# Editing a minibinder against an HNH endonuclease motif protein

The target is an HNH endonuclease signature motif containing protein from Enterococcus faecalis.

Target sequence: MITQERLKELLEYNPETGQFTNKILRGRLKVGAFAGTLRSDGYIQIRLDKKAYYAQQLAFLYMTGKLPEEVDHINRVRSDNRWVNLRESNRQENSRNRKS

Starting binder sequence: QEPLSREESKVAAETLRQVIRQYRRGVTKGEMAFKGEISKKEKALLYLLLSRAERINRRLERMIKEGASPEEIQATKEQLIALLAFISEVFFEQ

Modelled complex:
């Protein structure tokens, strides 16, 4: 699993916009380019070190040092990864009560 | 499933517009990796698909501004998401 230290080496997270940008050249990805692609379910996915992560999970790892089991989008906009829009939630209850 | 509020819908449209911009810059500035060599025909198709996504996004923004039903807004949003996800899956390597 990616560590907070490794994540911060690779990406910068802007909690006010919810966007990740590349800090280093990765393959053809330029410094400053936005990271992540839109999934068919509306979530943003970022691949780092050959592993796929949800952008909201990486936001929590970046801000708190902990990779959460599940993250809830407070306004139910799955592509809005601003820090104020994210909360860690109980996996069992989140799965049963998720609204989107 | 409760529909998004007008405010939430505006945010959804804005975040999807940023995805379109990201993908367009991937083509024009090389800021995203393609899954393989991309032919002139494939690049032209990608531009056409991104233009279509942009038109859908503009329609979505107009619908929100003009007070279209939540169901119509949701359907248009889902159409846009499906198109952008298709573009990502077909053309871009993460």

Every structure and binding effect described here is a computer prediction, and none was measured.

## The loops and helix 3

What does A33E+A85K, in the binder's central loop and helix 3, do to the starting design, our initial reference? It gives a large predicted loss. A33 rests on the target's R28, whereas E33 only grazes L29. A85 packs against the target's R39 and S40, and K85 keeps only S40. Long, charged side chains may fit poorly where alanine sits close to the target, though neither edit can be blamed alone.

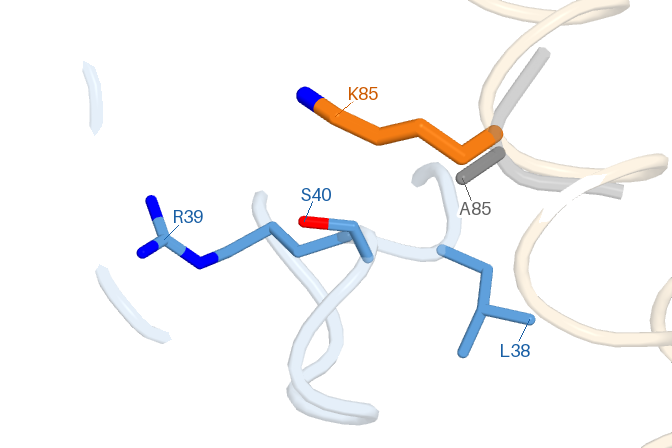
A85K beside the target's L38, R39 and S40, with the old side chain gray, the new one orange and target residues blue. In every panel, a dashed line is a polar contact in that particular model; the text follows the consensus of the predictions, so the two can differ.

How does E2I+E31K, in the N-terminal and central loops, compare? It is predicted to be harmless, and the reference stays. I2 keeps the backbone hydrogen bond to the target's R76 and adds packing there. K31 bonds backbone to backbone with the target's F34, which E31 does not reach. Meanwhile the binder's V11 and L16 lose packing, perhaps offsetting these additions.

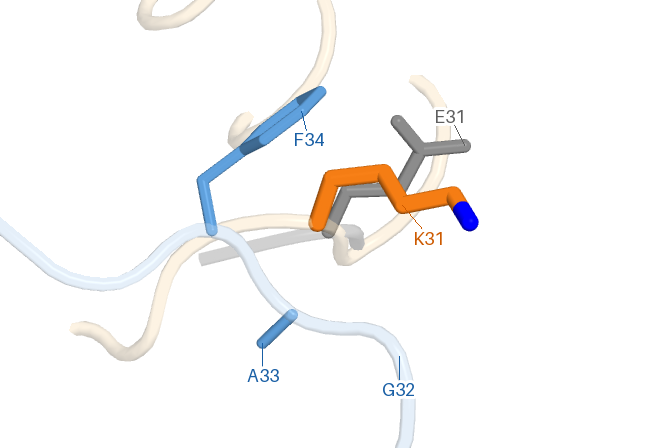
E31K near the target's G32, A33 and F34, with the old binder superimposed on the new pose.

## The N-terminus and helix 1

What follows from Q1E+T15S, at the binder's tip and in helix 1? The mutant scores above the reference and replaces it. E1 gives up the contact of Q1 with the target's S100. S15 keeps threonine's hydrogen bond to the target's S79 and adds one to that residue's backbone, while the binder's E31 gains a backbone bond to the target's F34. Removing threonine's methyl may let the hydroxyl settle better, but the edits are not tested separately.

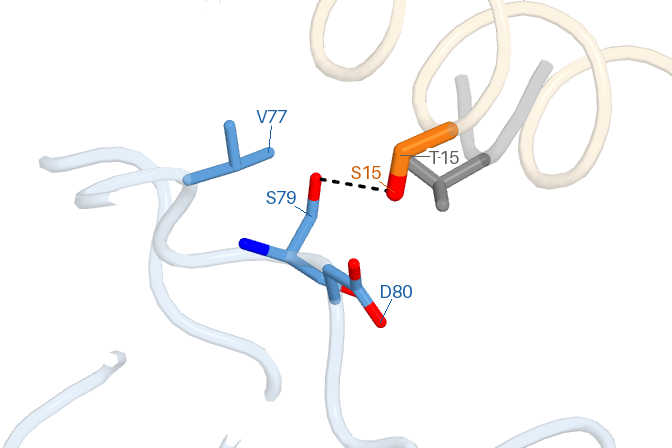
T15S beside the target's V77, S79 and D80.

Does Q22V, further along helix 1, make a difference? The calculation is essentially indifferent, so the edit is not kept. Glutamine and valine both lie against the target's F34, suggesting that this ring accepts a small hydrophobic partner as readily as a longer polar one.

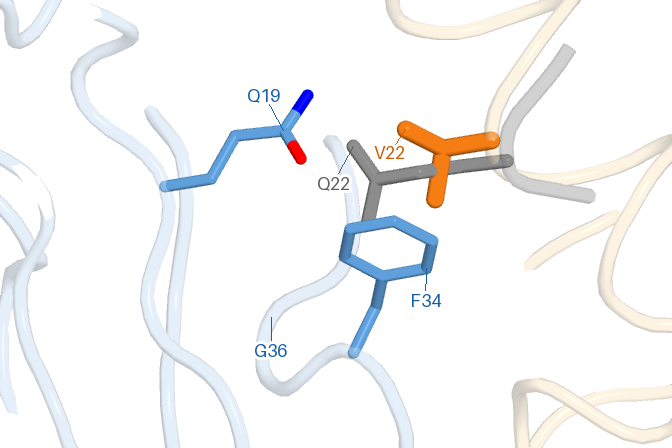
Q22V with the target's Q19, F34 and G36.

What about L16G, in the middle of the same helix? It is expected to hurt badly. Leucine packs on the target's L38, while glycine makes no lasting contact, and the binder's S15 loses its bond to the target's S79 backbone. Glycine probably both removes hydrophobic bulk and loosens the helix that positions the serine.

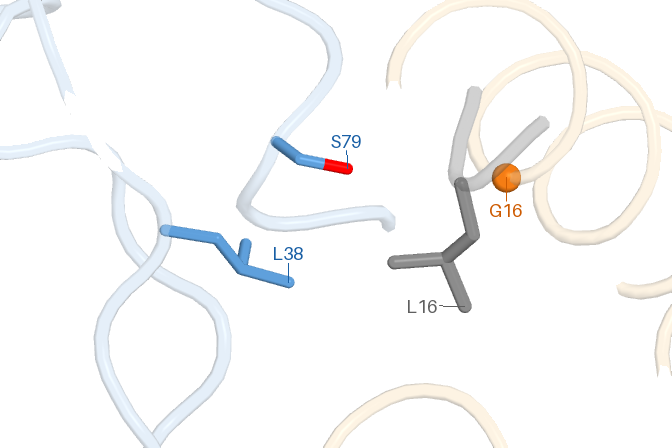
L16G with the target's L38 and S79.

## Around the target's F34 and L38

How does the central loop respond to E31F? The edit is predicted to be harmless but no help, leaving the reference in place. F31 retains the packing and backbone bond to the target's F34 and also touches the target's A33. A backbone bond needs no particular side chain, which may explain the tolerance.

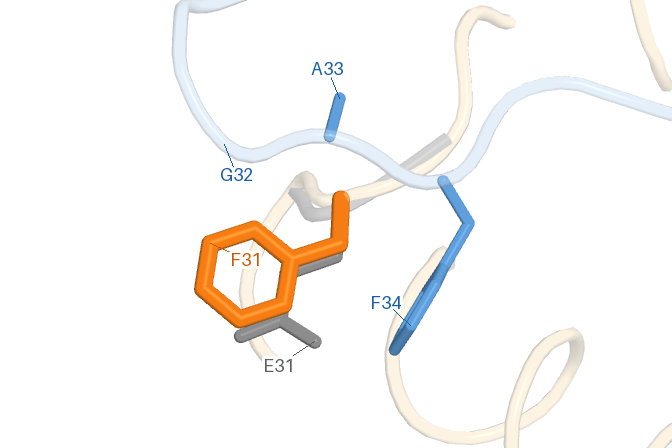
E31F beside the target's G32, A33 and F34.

And L84E+A85V, at neighboring positions in helix 3? This mutant scores far below the reference. E84 still meets the target's L38, but puts a charge against a hydrophobic side chain. V85 touches the target's L38 and R39 in place of R39 and S40, and the binder's S88 loses its hydrogen bond to the L38 backbone. Either the charge or valine's extra bulk could be responsible.

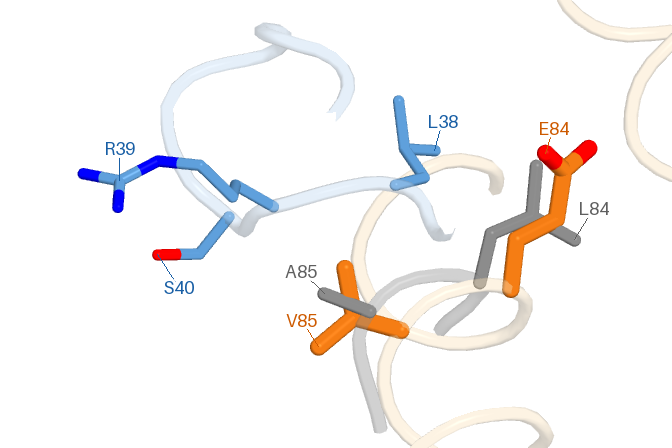
L84E+A85V against the target's L38, R39 and S40.

## Around the target's V77

What comes of L4Y in the N-terminal loop? It is disfavored by the calculation. Leucine packs on the target's R76; tyrosine does too, adding a bond to its backbone and contact with V77. However, the binder's E8 loses its packing on the target's N75. The ring may disturb that neighbor, so added contacts need not mean a better design.

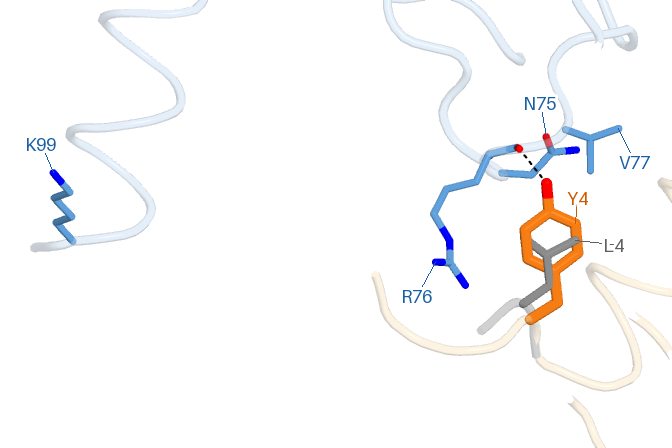
L4Y among the target's N75, R76, V77 and K99.

How does V11A, in helix 1, fare? It yields a predicted gain and becomes the reference, carrying Q1E+T15S with it. Valine packs on the target's V77, whereas alanine only brushes N75 and V77. Further along, the binder's Q22 gains a hydrogen bond to the target's Q19. Alanine suits helices, and its smaller size may let this one seat better.

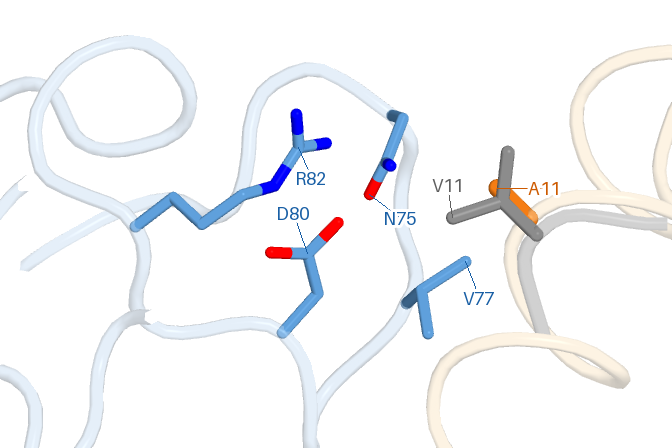
V11A near the target's N75, V77, D80 and R82.

What is the effect of A12V+F34Y, in the binder's helix 1 and central loop? The pair is predicted to be harmful. Position 12 touches the target's V77 as either residue, and the binder's position 34 remains at the fringe of the target's R28. The contacts do not explain the loss, although branched valine could crowd V77 or strain the helix.

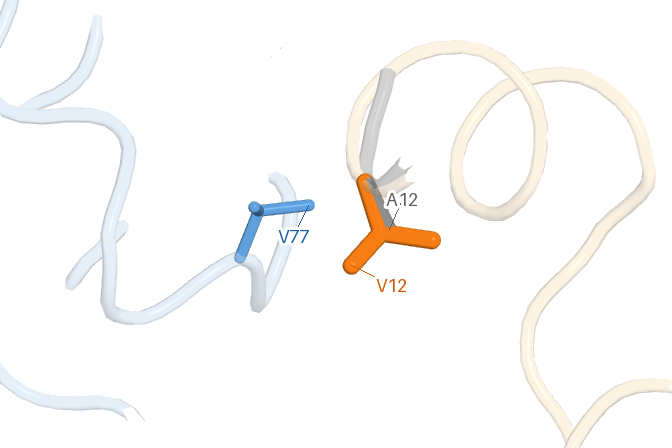
A12V against the target's V77.

## The central loop and the flanking helices

Where does E31D+M32H, within the central loop, leave the design? It scores about level with the reference and is not adopted. Both positions let go of the target's F34: D31 moves to the target's A33, and H32 lightly touches R28 and L29. The loop also loses contacts with R28, while helix 1 gains packing on the target's T37, L38 and S79. The loop's exact arrangement appears negotiable.

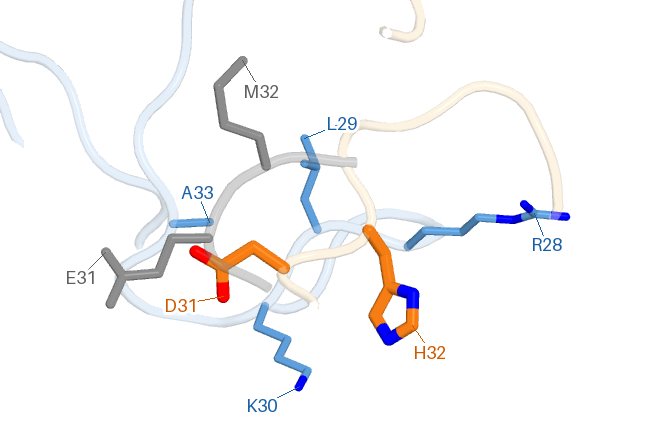
E31D+M32H near the target's R28, L29, K30 and A33, with the old binder overlaid on the new pose.

What happens with S15E in helix 1? The result is a large predicted loss. Serine's hydrogen bonds to the target's S79 disappear. Glutamate lies against the target's V77, S79 and D80, bringing its negative charge close to that of D80. Lost bonds and repulsion are the likely costs.

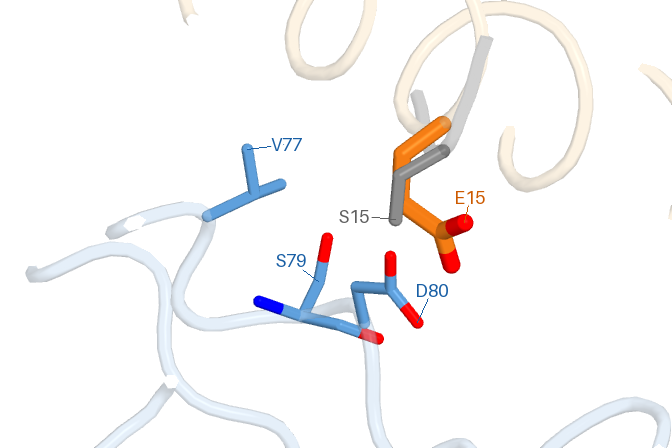
S15E beside the target's V77, S79 and D80.

How about E2P+I81V, in the N-terminal loop and helix 3? No real change is predicted, and the reference stands. P2 preserves the backbone bond to the target's R76, as isoleucine does, suggesting that the side chain matters little. V81 keeps the target's S40 but no longer reaches G42, a contact that seems dispensable.

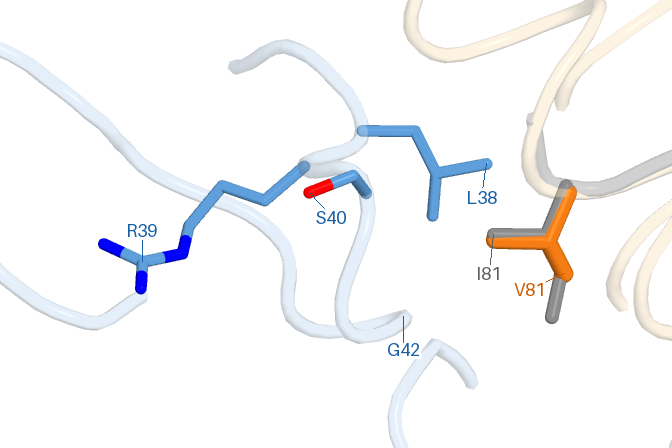
I81V with the target's L38, R39, S40 and G42.

## Around the target's R76, D80 and L38

What does E8K do near the start of helix 1? It is strongly disfavored by the calculation. Lysine still packs on the target's N75 but cannot replace glutamate's salt bridge to R76. The binder's E2, P3 and L4 all lose their hold on R76 too. The salt bridge probably positions this arginine for the whole N-terminal loop.

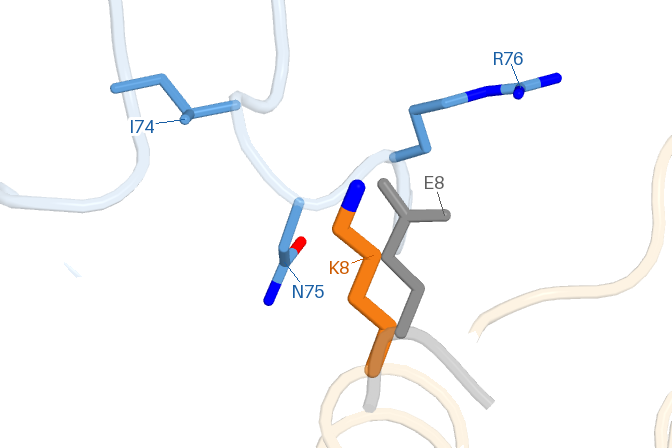
E8K beside the target's I74, N75 and R76.

How does S15R+A85D, in helices 1 and 3, turn out? It is expected to hurt. R15 trades the bonds to the target's S79 for a salt bridge with D80 and a bond to the T17 backbone, but approaches the positive R82. D85 keeps alanine's packing and adds a bond to the target's S40 backbone. Either edit could be responsible, though losing the S79 bonds is a feature shared with S15E.

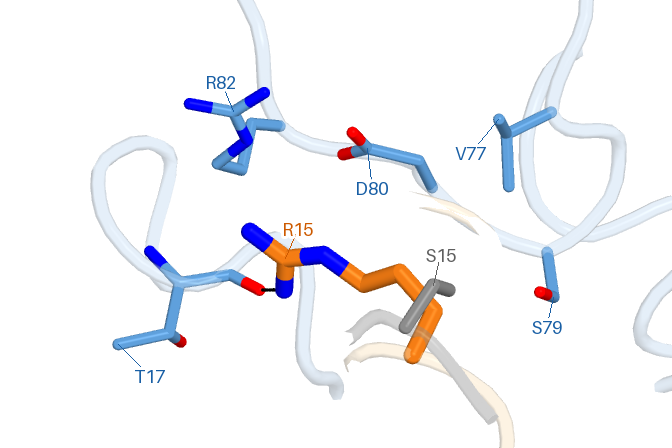
S15R among the target's T17, V77, S79, D80 and R82.

What does L84I change in helix 3? It is predicted to be harmless, without earning a place in the reference. Isoleucine packs on the target's L38 as leucine does, so hydrophobic character may matter more than exact shape. Elsewhere, helix 1 gains packing while the binder's E31 releases the target's F34.

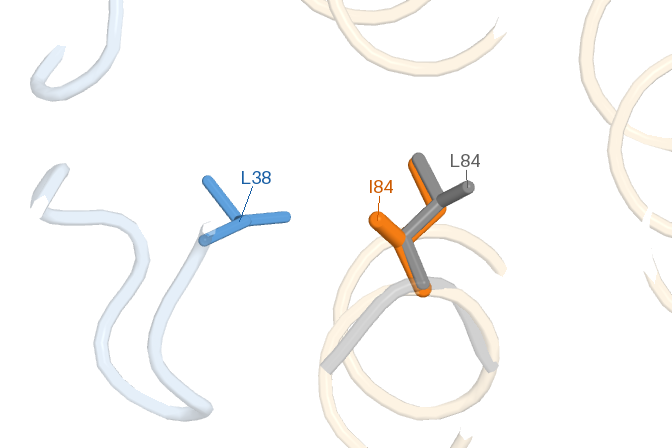
L84I against the target's L38.

## What this target wants

The best design carries Q1E+V11A+T15S. It scores far above the starting design, and its interface is predicted with confidence.

Final binder sequence: EEPLSREESKAAAESLRQVIRQYRRGVTKGEMAFKGEISKKEKALLYLLLSRAERINRRLERMIKEGASPEEIQATKEQLIALLAFISEVFFEQ

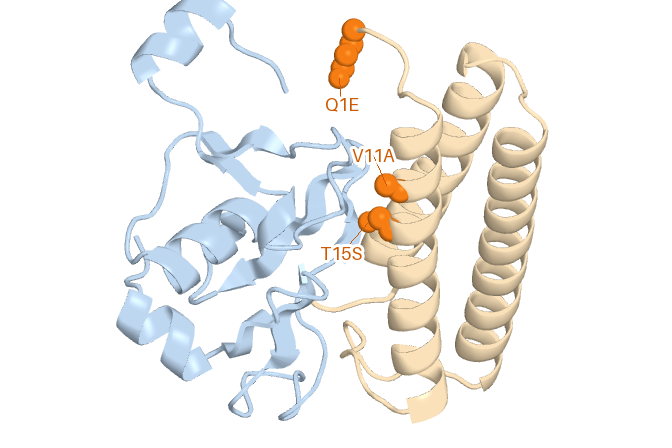
The final complex, with the target pale blue, the binder pale orange and side chains that differ from the start shown as orange spheres.

Along the target's N75 to D80 loop, the predictions favor a binder with glutamate at position 8 to pair with R76, alanine at 11 near V77, and a small hydroxyl side chain at 15 to bond with S79. Leucine is preferred to tyrosine at binder position 4.

Around the target's L38 to S40 stretch, they favor keeping leucine at binder position 16 and either leucine or isoleucine at 84. Alanine is the safest choice at 85, as at 12 and 33, although every unfavorable replacement at these positions comes paired with another edit. Binder positions 2, 22, 31, 32 and 81 tolerate the substitutions tried, with no predicted benefit.

The calculations argue against a positive charge at position 8, glycine at 16, long charged side chains at 15 and, less certainly, a charge at 84. Overall, they favor a close fit of modest side chains with well-placed polar bonds over added bulk.